Nanobody variants against a Nocardia DUF4440 domain-containing protein

The target was a DUF4440 domain-containing protein from Nocardia.

Target sequence: MSASDSLDPVAEVEHVHALLSAWLGTDADQQVLEQFAATQHDSFSMVTLDGARVSQSELLSGLRRAKNSRPGLDIEIDDVELLLVEGSVTVVRFLERHHFDGKHTDRRSTAVLTTDGAPPRYRWRIIQETAVPTD

Starting nanobody, numbered sequentially: QVQLVETGGGLVQPGGSLRLSCTASGFTGKIYEATWYRQAPGKQRELVAVINTLFDAINYTDSVRGRFTISRDNTKNMVYLQMNSLKPEDTAVYYCNVGGLDSWGQGTQVTVSS

This is the structural model for those sequences.
Amino acid sequence: MSASDSLDPVAEVEHVHALLSAWLGTDADQQVLEQFAATQHDSFSMVTLDGARVSQSELLSGLRRAKNSRPGLDIEIDDVELLLVEGSVTVVRFLERHHFDGKHTDRRSTAVLTTDGAPPRYRWRIIQETAVPTD
Amino acid sequence: QVQLVETGGGLVQPGGSLRLSCTASGFTGKIYEATWYRQAPGKQRELVAVINTLFDAINYTDSVRGRFTISRDNTKNMVYLQMNSLKPEDTAVYYCNVGGLDSWGQGTQVTVSS
């Protein structure tokens, strides 16, 4: 059995976003940001809702300045789709619902994850976000 | 080549208000983060406020929360800091930054004195 048989992409997407909501939404311990950073591939990049290209170092620098900037933020993950598993590469798509101040905003994200290490774990390599219009 | 220019500083009495402006010329990307820092004499530069569209986040250092408001206008590449209820301890040179650049403008002096 391959080591990847024990990996759960739904759990990974939920875990990473729980770390993010804890950091942005509470006076979290610094270890929360360290755990989030450890999920990312060294060559991570993303394209944001505004079309900005953001590197790993830029994302982490911004997060350091954004601690508890959205008190009570809750990120709900839904509709996780496993689009591709080929070797060490996994492609997923999912809905992020960001609850804040009694309102929500939605985005649908496609992400590329890689598997490495011993024991194996996911590393987030690429994210592309698209806004989901609200009524 | 990005140039940052801060304006709007001046001398004001305690309790007064000032509005600082920052122009980022030569910036061709999308600004996802804008910050204000300040440096008082003999002290290190400290973060005052940040606005970040990656996380829909606005944050302030505790000493200015509720008194200062950061905002931006992407159509004009402008960043603002509205400073209300100014106190003598707010006296400093104020600097803006965008996107985490390693370059700085000359800053704008804010002096709060009776």
């Amino acid at each position: 059995m391959s080591a990847s048989d024990s990996l759960d992409p739904v759990a990974e997407v939920e875990h990473v976003h729980a770390l993010l909501s804890a950091w942005l939404g509470t006076d979290a311990d610094q270890q929360v940001l360290e755990q989030f950073a450890a999920t990312q591939h060294d060559s991570f990049s993303m394209v944001t809702l505004d079309g900005a290209r953001v590197s790993q170092s830029e994302l982490l620098s911004g997060l350091r300045r954004a601690k508890n900037s959205r008190p009570g933020l809750d990120i709900e993950i839904d509709d996780v789709e496993l689009l591709l598993v080929e070797g060490s590469v996994t492609v997923v798509r999912f809905l992020e619902r960001h609850h804040f101040d009694g309102k929500h905003t939605d985005r649908r994200s496609t992400a590329v994850l890689t598997t490495d290490g011993a024991p194996p774990r996911y590393r987030w390599r690429i994210i592309q976000e698209t806004a989901v219009p609200t009524d | 080549q990005v140039q940052l220019v801060e304006t709007g500083g001046g001398l004001v009495q305690p309790g007064g208000s000032l509005r600082l402006s920052c122009t980022a010329s030569g910036f061709t990307g999308k600004i996802y983060e804008a910050t204000w820092y300040r440096q008082a004499p003999g002290k290190q530069r400290e973060l005052v406020a940040v606005i970040n569209t990656l996380f829909d986040a606005i944050n302030y250092t505790d000493s200015v929360r509720g008194r200062f408001t950061i905002s931006r206008d992407n159509t004009k590449n402008m960043v603002y800091l509205q400073m209300n209820s100014l106190k003598p301890e707010d006296t400093a040179v104020y600097y803006c930054n965008v996107g985490g650049l390693d370059s700085w403008g000359q800053g704008t002096q804010v002096t709060v004195s009776s």

All structures and binding effects described here came from computation rather than measurement.

The first variant, L54F with D56L in the nanobody's CDR2, was predicted to bind far more weakly. L54 had packed against target T48 and V54, and D56 had formed salt bridges with target R70 and R107, which leucine cannot do. No reliable binding pose emerged, and the starting design remained the parent sequence.

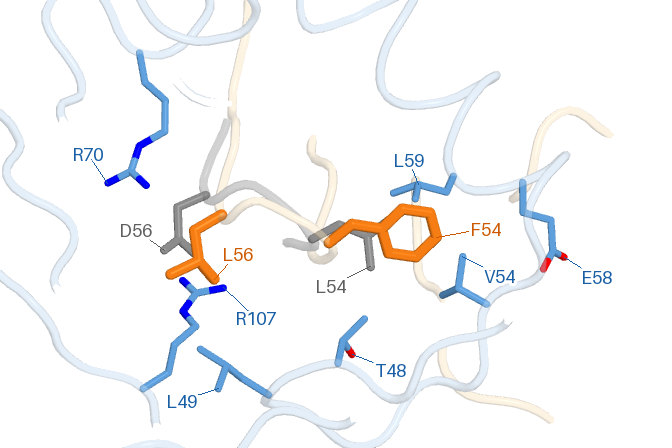
L54F and D56L near target T48, V54, R70 and R107, with old side chains gray, new ones orange and target residues blue. The close-ups each come from a single predicted structure, whose polar contacts are dashed; only those that persist from model to model count as bonds in the text.

G29N in CDR1 was predicted to boost binding and entered the parent sequence. Glycine had made no stable contact, whereas asparagine lay against target A52 and R53 and hydrogen-bonded to the R53 backbone. This hold on a target strand probably outweighed the loss of the nanobody's Y32 hydrogen bond to target E58.

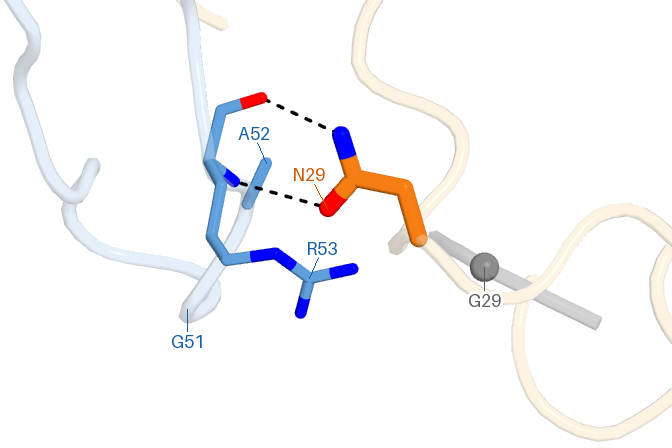
G29N beside target G51, A52 and R53.

K30R was predicted to be tolerated, with no clear gain, and was not kept. Arginine preserved lysine's packing on target G51 and A52, as might be expected of another long, basic side chain. Its added hydrogen bond to the target D50 backbone brought no evident benefit.

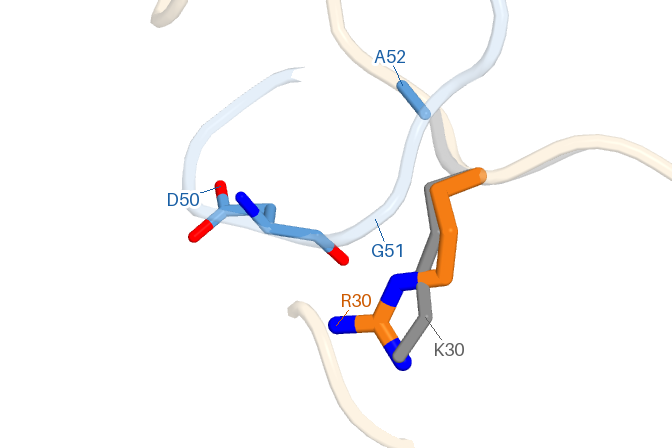
K30R beside target D50, G51 and A52.

Together, N29V and E33P were predicted to be severely damaging, and no dependable pose was found. Valine lacked the polar side chain of N29, while proline removed the E33 salt bridge to target R65 and may have strained CDR1.

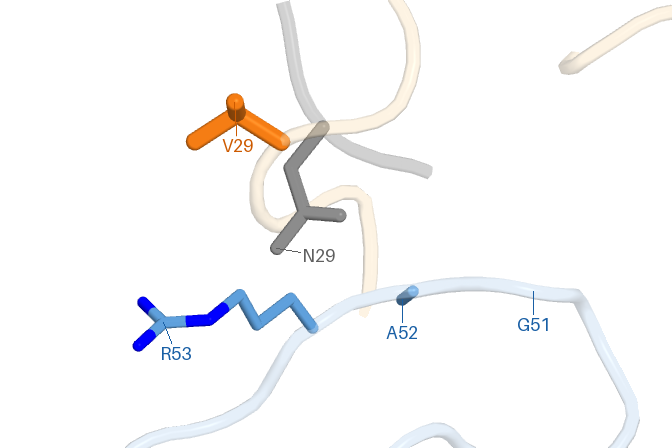
N29V near target G51, A52 and R53.

N29E alone was predicted to diminish binding. Glutamate made no lasting contact, giving up the packing on target A52 and R53 and the backbone hydrogen bond. Asparagine's shorter, neutral amide apparently suited this strand better, despite the positive charge of R53.

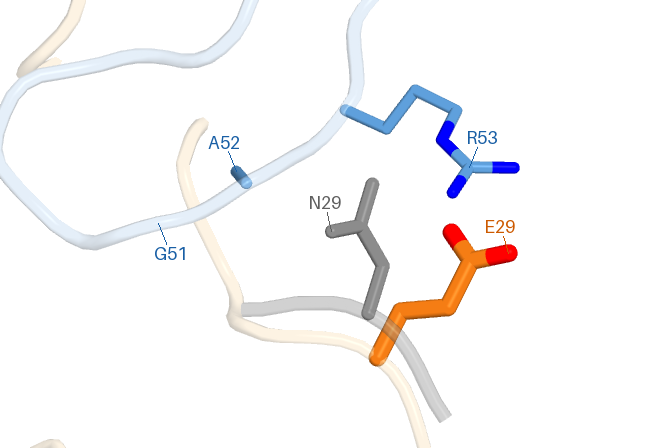
N29E near target G51, A52 and R53.

A variant carrying K30W, Y32D and L54D was predicted to bind much more weakly and had no convincing pose. Y32 had rested on target A52, V54 and E58, and L54 on target M46 and T48. Placing negative charges against this largely nonpolar surface was plausibly costly, although the bulky tryptophan could also have contributed.

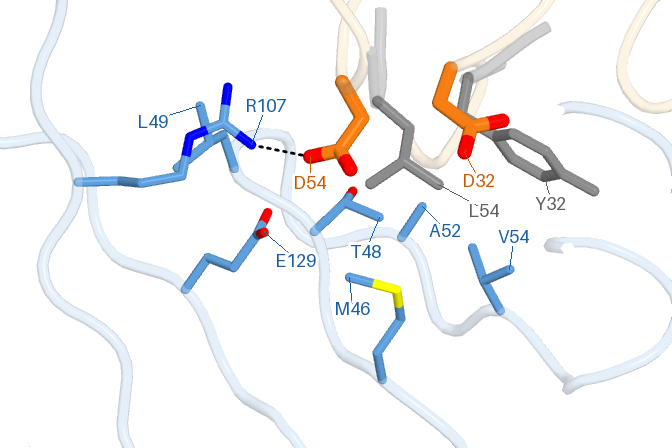
L54D and Y32D near target M46, T48, A52 and V54.

Y32N with L54M was predicted to diminish binding. Asparagine still touched target A52 and V54 but no longer reached E58. Methionine kept target T48 and exchanged M46 for V54 and L59, while the nanobody's D56 lost its backbone hydrogen bond to target R70. Either the missing ring or the altered CDR2 packing could have been responsible.

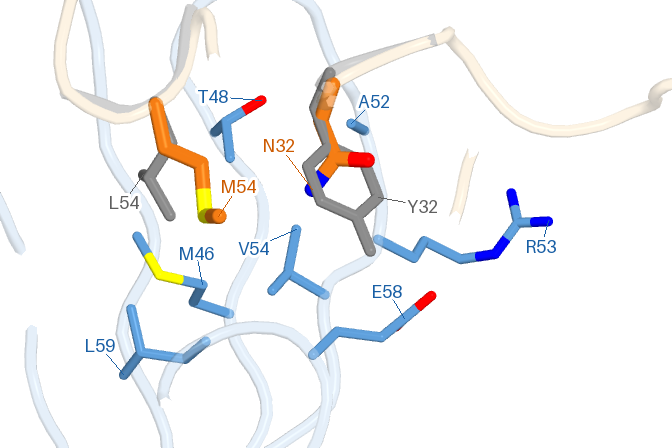
L54M and Y32N near target M46, T48, A52, V54, E58 and L59.

Weaker binding was predicted for the combination of K30L, N52D and G99R. Leucine packed on target D50 and A52 in place of G51 and A52, and position 52 still only grazed target G62. In CDR3, arginine gained contacts with target E58 and S61 but brought its positive charge close to target R65. That repulsion, along with weakened D56 links to target R70 and R107, may have outweighed the gains.

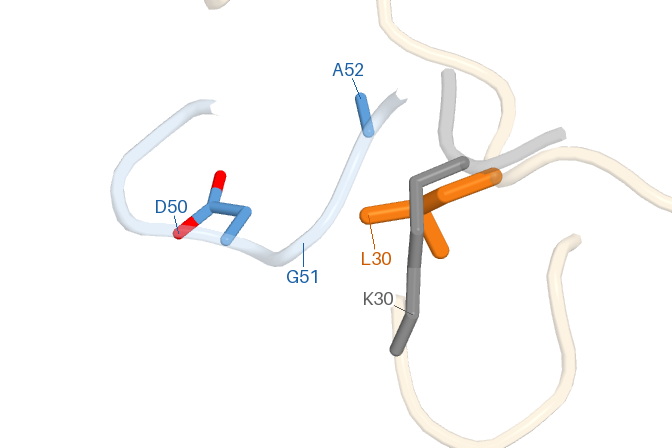
K30L beside target D50, G51 and A52.

L54F paired with G100P was predicted to be damaging. Phenylalanine left target M46, packed on T48, V54 and L59, and made a backbone hydrogen bond to R107, but the nanobody's D56 lost its salt bridge to that arginine. The ring may have displaced CDR2, though an effect of the proline, which only brushed target S61 and R65, could not be excluded.

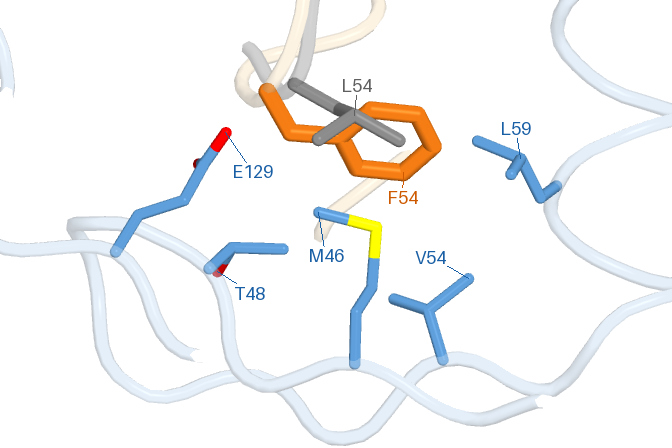
L54F among target M46, T48, V54 and L59.

K30G with G99Q was predicted to diminish binding sharply. Glycine retained only a faint contact with target A52, where lysine had packed on both G51 and A52. Glutamine found no stable partner, losing even the marginal contact of G99 with target E58. Reduced packing and a more flexible CDR1 were possible causes.

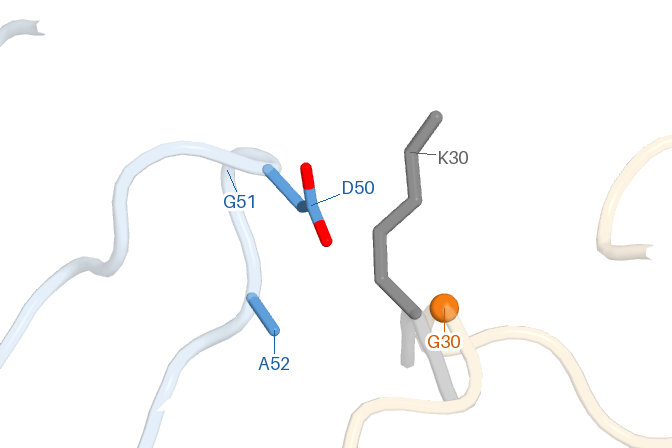
K30G near target D50, G51 and A52.

The D56W variant was predicted to bind more weakly. Tryptophan packed on target L49, R70 and T105 and kept the backbone hydrogen bond to R70, but it gave up the salt bridges to R70 and R107. Between these arginines, negative charge appeared to be worth more than extra contact area.

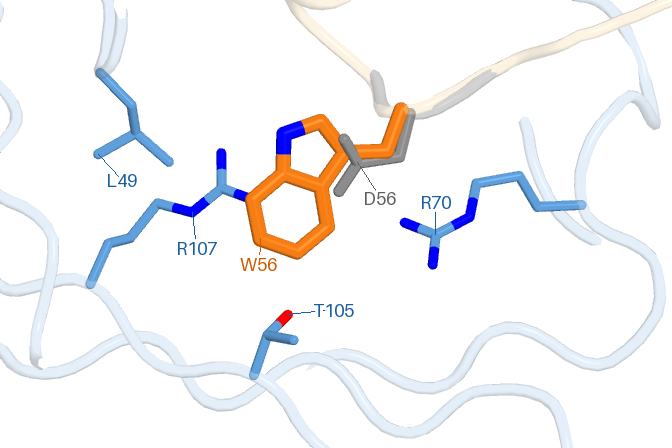
D56W among target L49, R70, T105 and R107.

A57W, next along CDR2, was predicted to be damaging. Alanine had only skimmed target A66, S69 and R70, whereas tryptophan pressed against R65, A66 and S69. The neighboring D56 lost its packing and backbone hydrogen bond with target R70, suggesting that the large ring pushed the loop out of place.

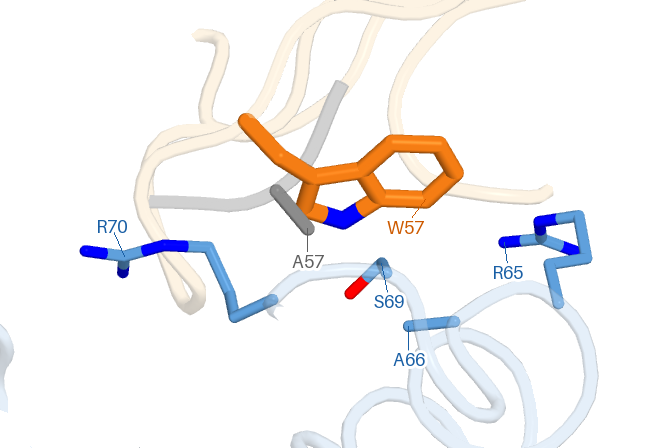
A57W beside target R65, A66, S69 and R70.

Y32F, A57S and G99N together were predicted to be advantageous, and all three joined the parent sequence. Phenylalanine kept tyrosine's packing on target A52, V54 and E58, so the hydroxyl seemed dispensable. Serine settled against target R70, and asparagine, like glycine, scarcely met target E58. The new serine contact may have helped, but no mutation was tested alone, and the gain came despite D56 losing its salt bridge to target R70.

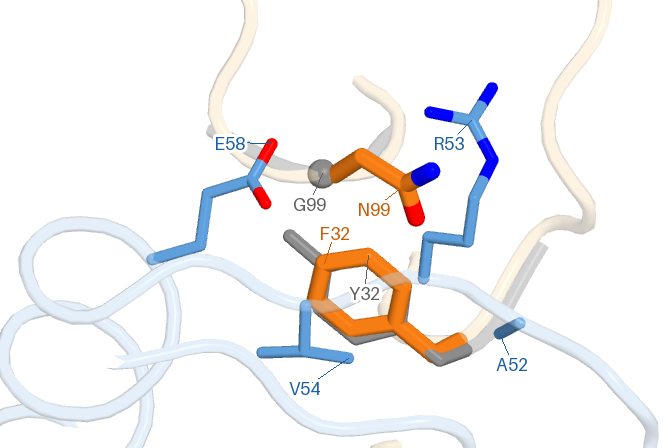
Y32F and G99N near target A52, R53, V54 and E58.

Tighter binding was predicted for L54V with L101T, which became the new parent sequence. Valine packed on target M46 as leucine had, and neither residue at CDR3 position 101 made a stable contact. Elsewhere, nanobody L47 and V50 gained packing on target R65 and D56 recovered its salt bridge to target R70, while F55 lost contact with target A66. The smaller valine may have let CDR2 seat better, although its effect was not separated from that of L101T.

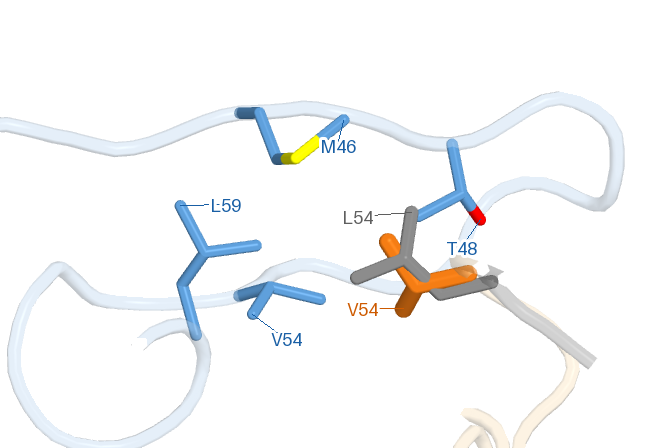
L54V near target M46, T48, V54 and L59.

The reversion N29G was predicted to diminish binding. It removed the packing and backbone hydrogen bond at target R53, and the nanobody's framework R72 lost its salt bridge to target D50. This supported a role for asparagine in anchoring CDR1.

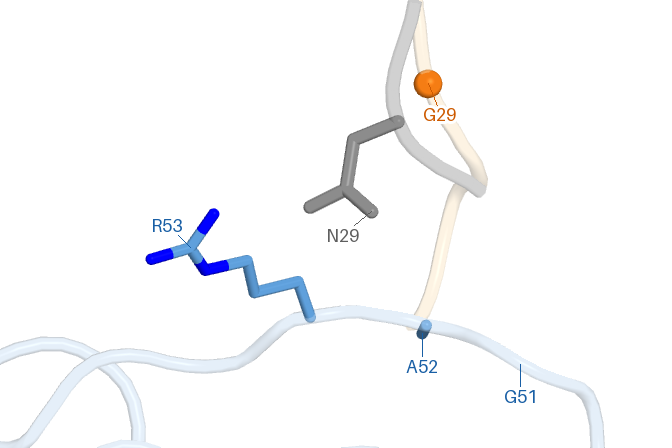
N29G near target G51, A52 and R53.

E33F with F55A was predicted to bind far more weakly. F55 had filled a hydrophobic patch formed by target L24, L59, G62 and L63, whereas alanine kept only the backbone hydrogen bond to target R70. The pose shifted, and F33, unable to form the salt bridge with target R65, moved onto L59, G62 and L63. The relocated ring evidently did not make up for what was lost.

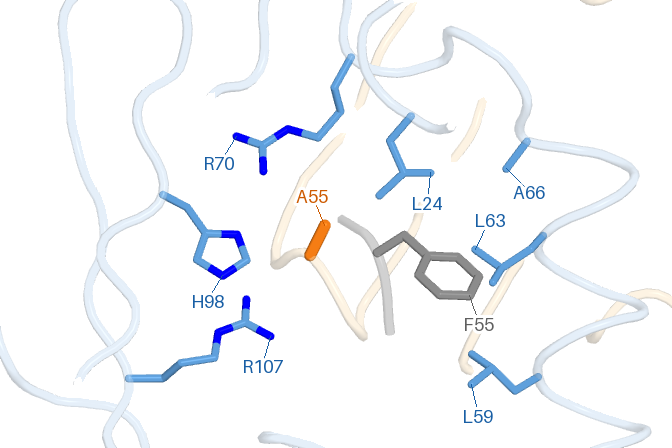
F55A near target L24, L59, L63 and R70.

The best design overall carried G29N, Y32F, L54V, A57S, G99N and L101T. It had a confidently modelled interface and was predicted to bind far more tightly than the starting nanobody.

Final sequence: QVQLVETGGGLVQPGGSLRLSCTASGFTNKIFEATWYRQAPGKQRELVAVINTVFDSINYTDSVRGRFTISRDNTKNMVYLQMNSLKPEDTAVYYCNVNGTDSWGQGTQVTVSS

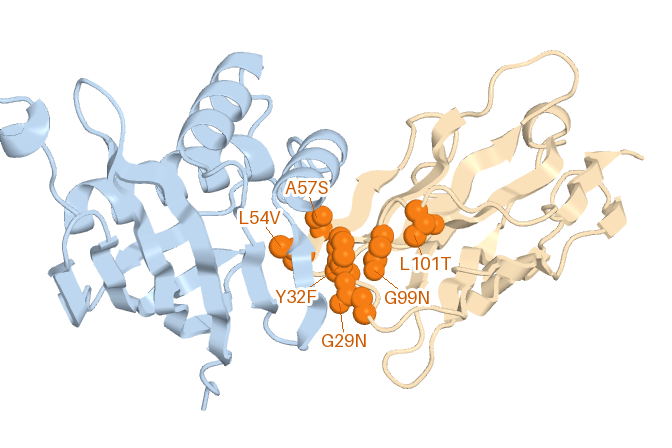
The final complex, with the target pale blue, the nanobody pale orange and side chains that differ from the start as orange spheres.

Overall, the predictions favored a hydrophobic center with polar anchors around it. Nanobody F55 covered target L24, L59, G62 and L63, an aromatic residue at 32 lay on target A52, V54 and E58, and a compact aliphatic residue at 54 met target M46. Around these, the favored designs had asparagine at 29 for the target R53 backbone, lysine or arginine at 30 against target A52, and acidic residues at 33 and 56 facing target R65 and R70. Nanobody L47, V50, N59 and R72 supplied further contacts but were never varied.

The clearest changes to avoid, each predicted to be damaging on its own, were glycine or glutamate at 29 and tryptophan at 56 or 57. Combined mutations also argued, less directly, against losing the rings at 32 and 55 or the charge at 33, placing glycine at 30, putting a long, aromatic or charged side chain at 54, and bringing a positive charge close to target R65.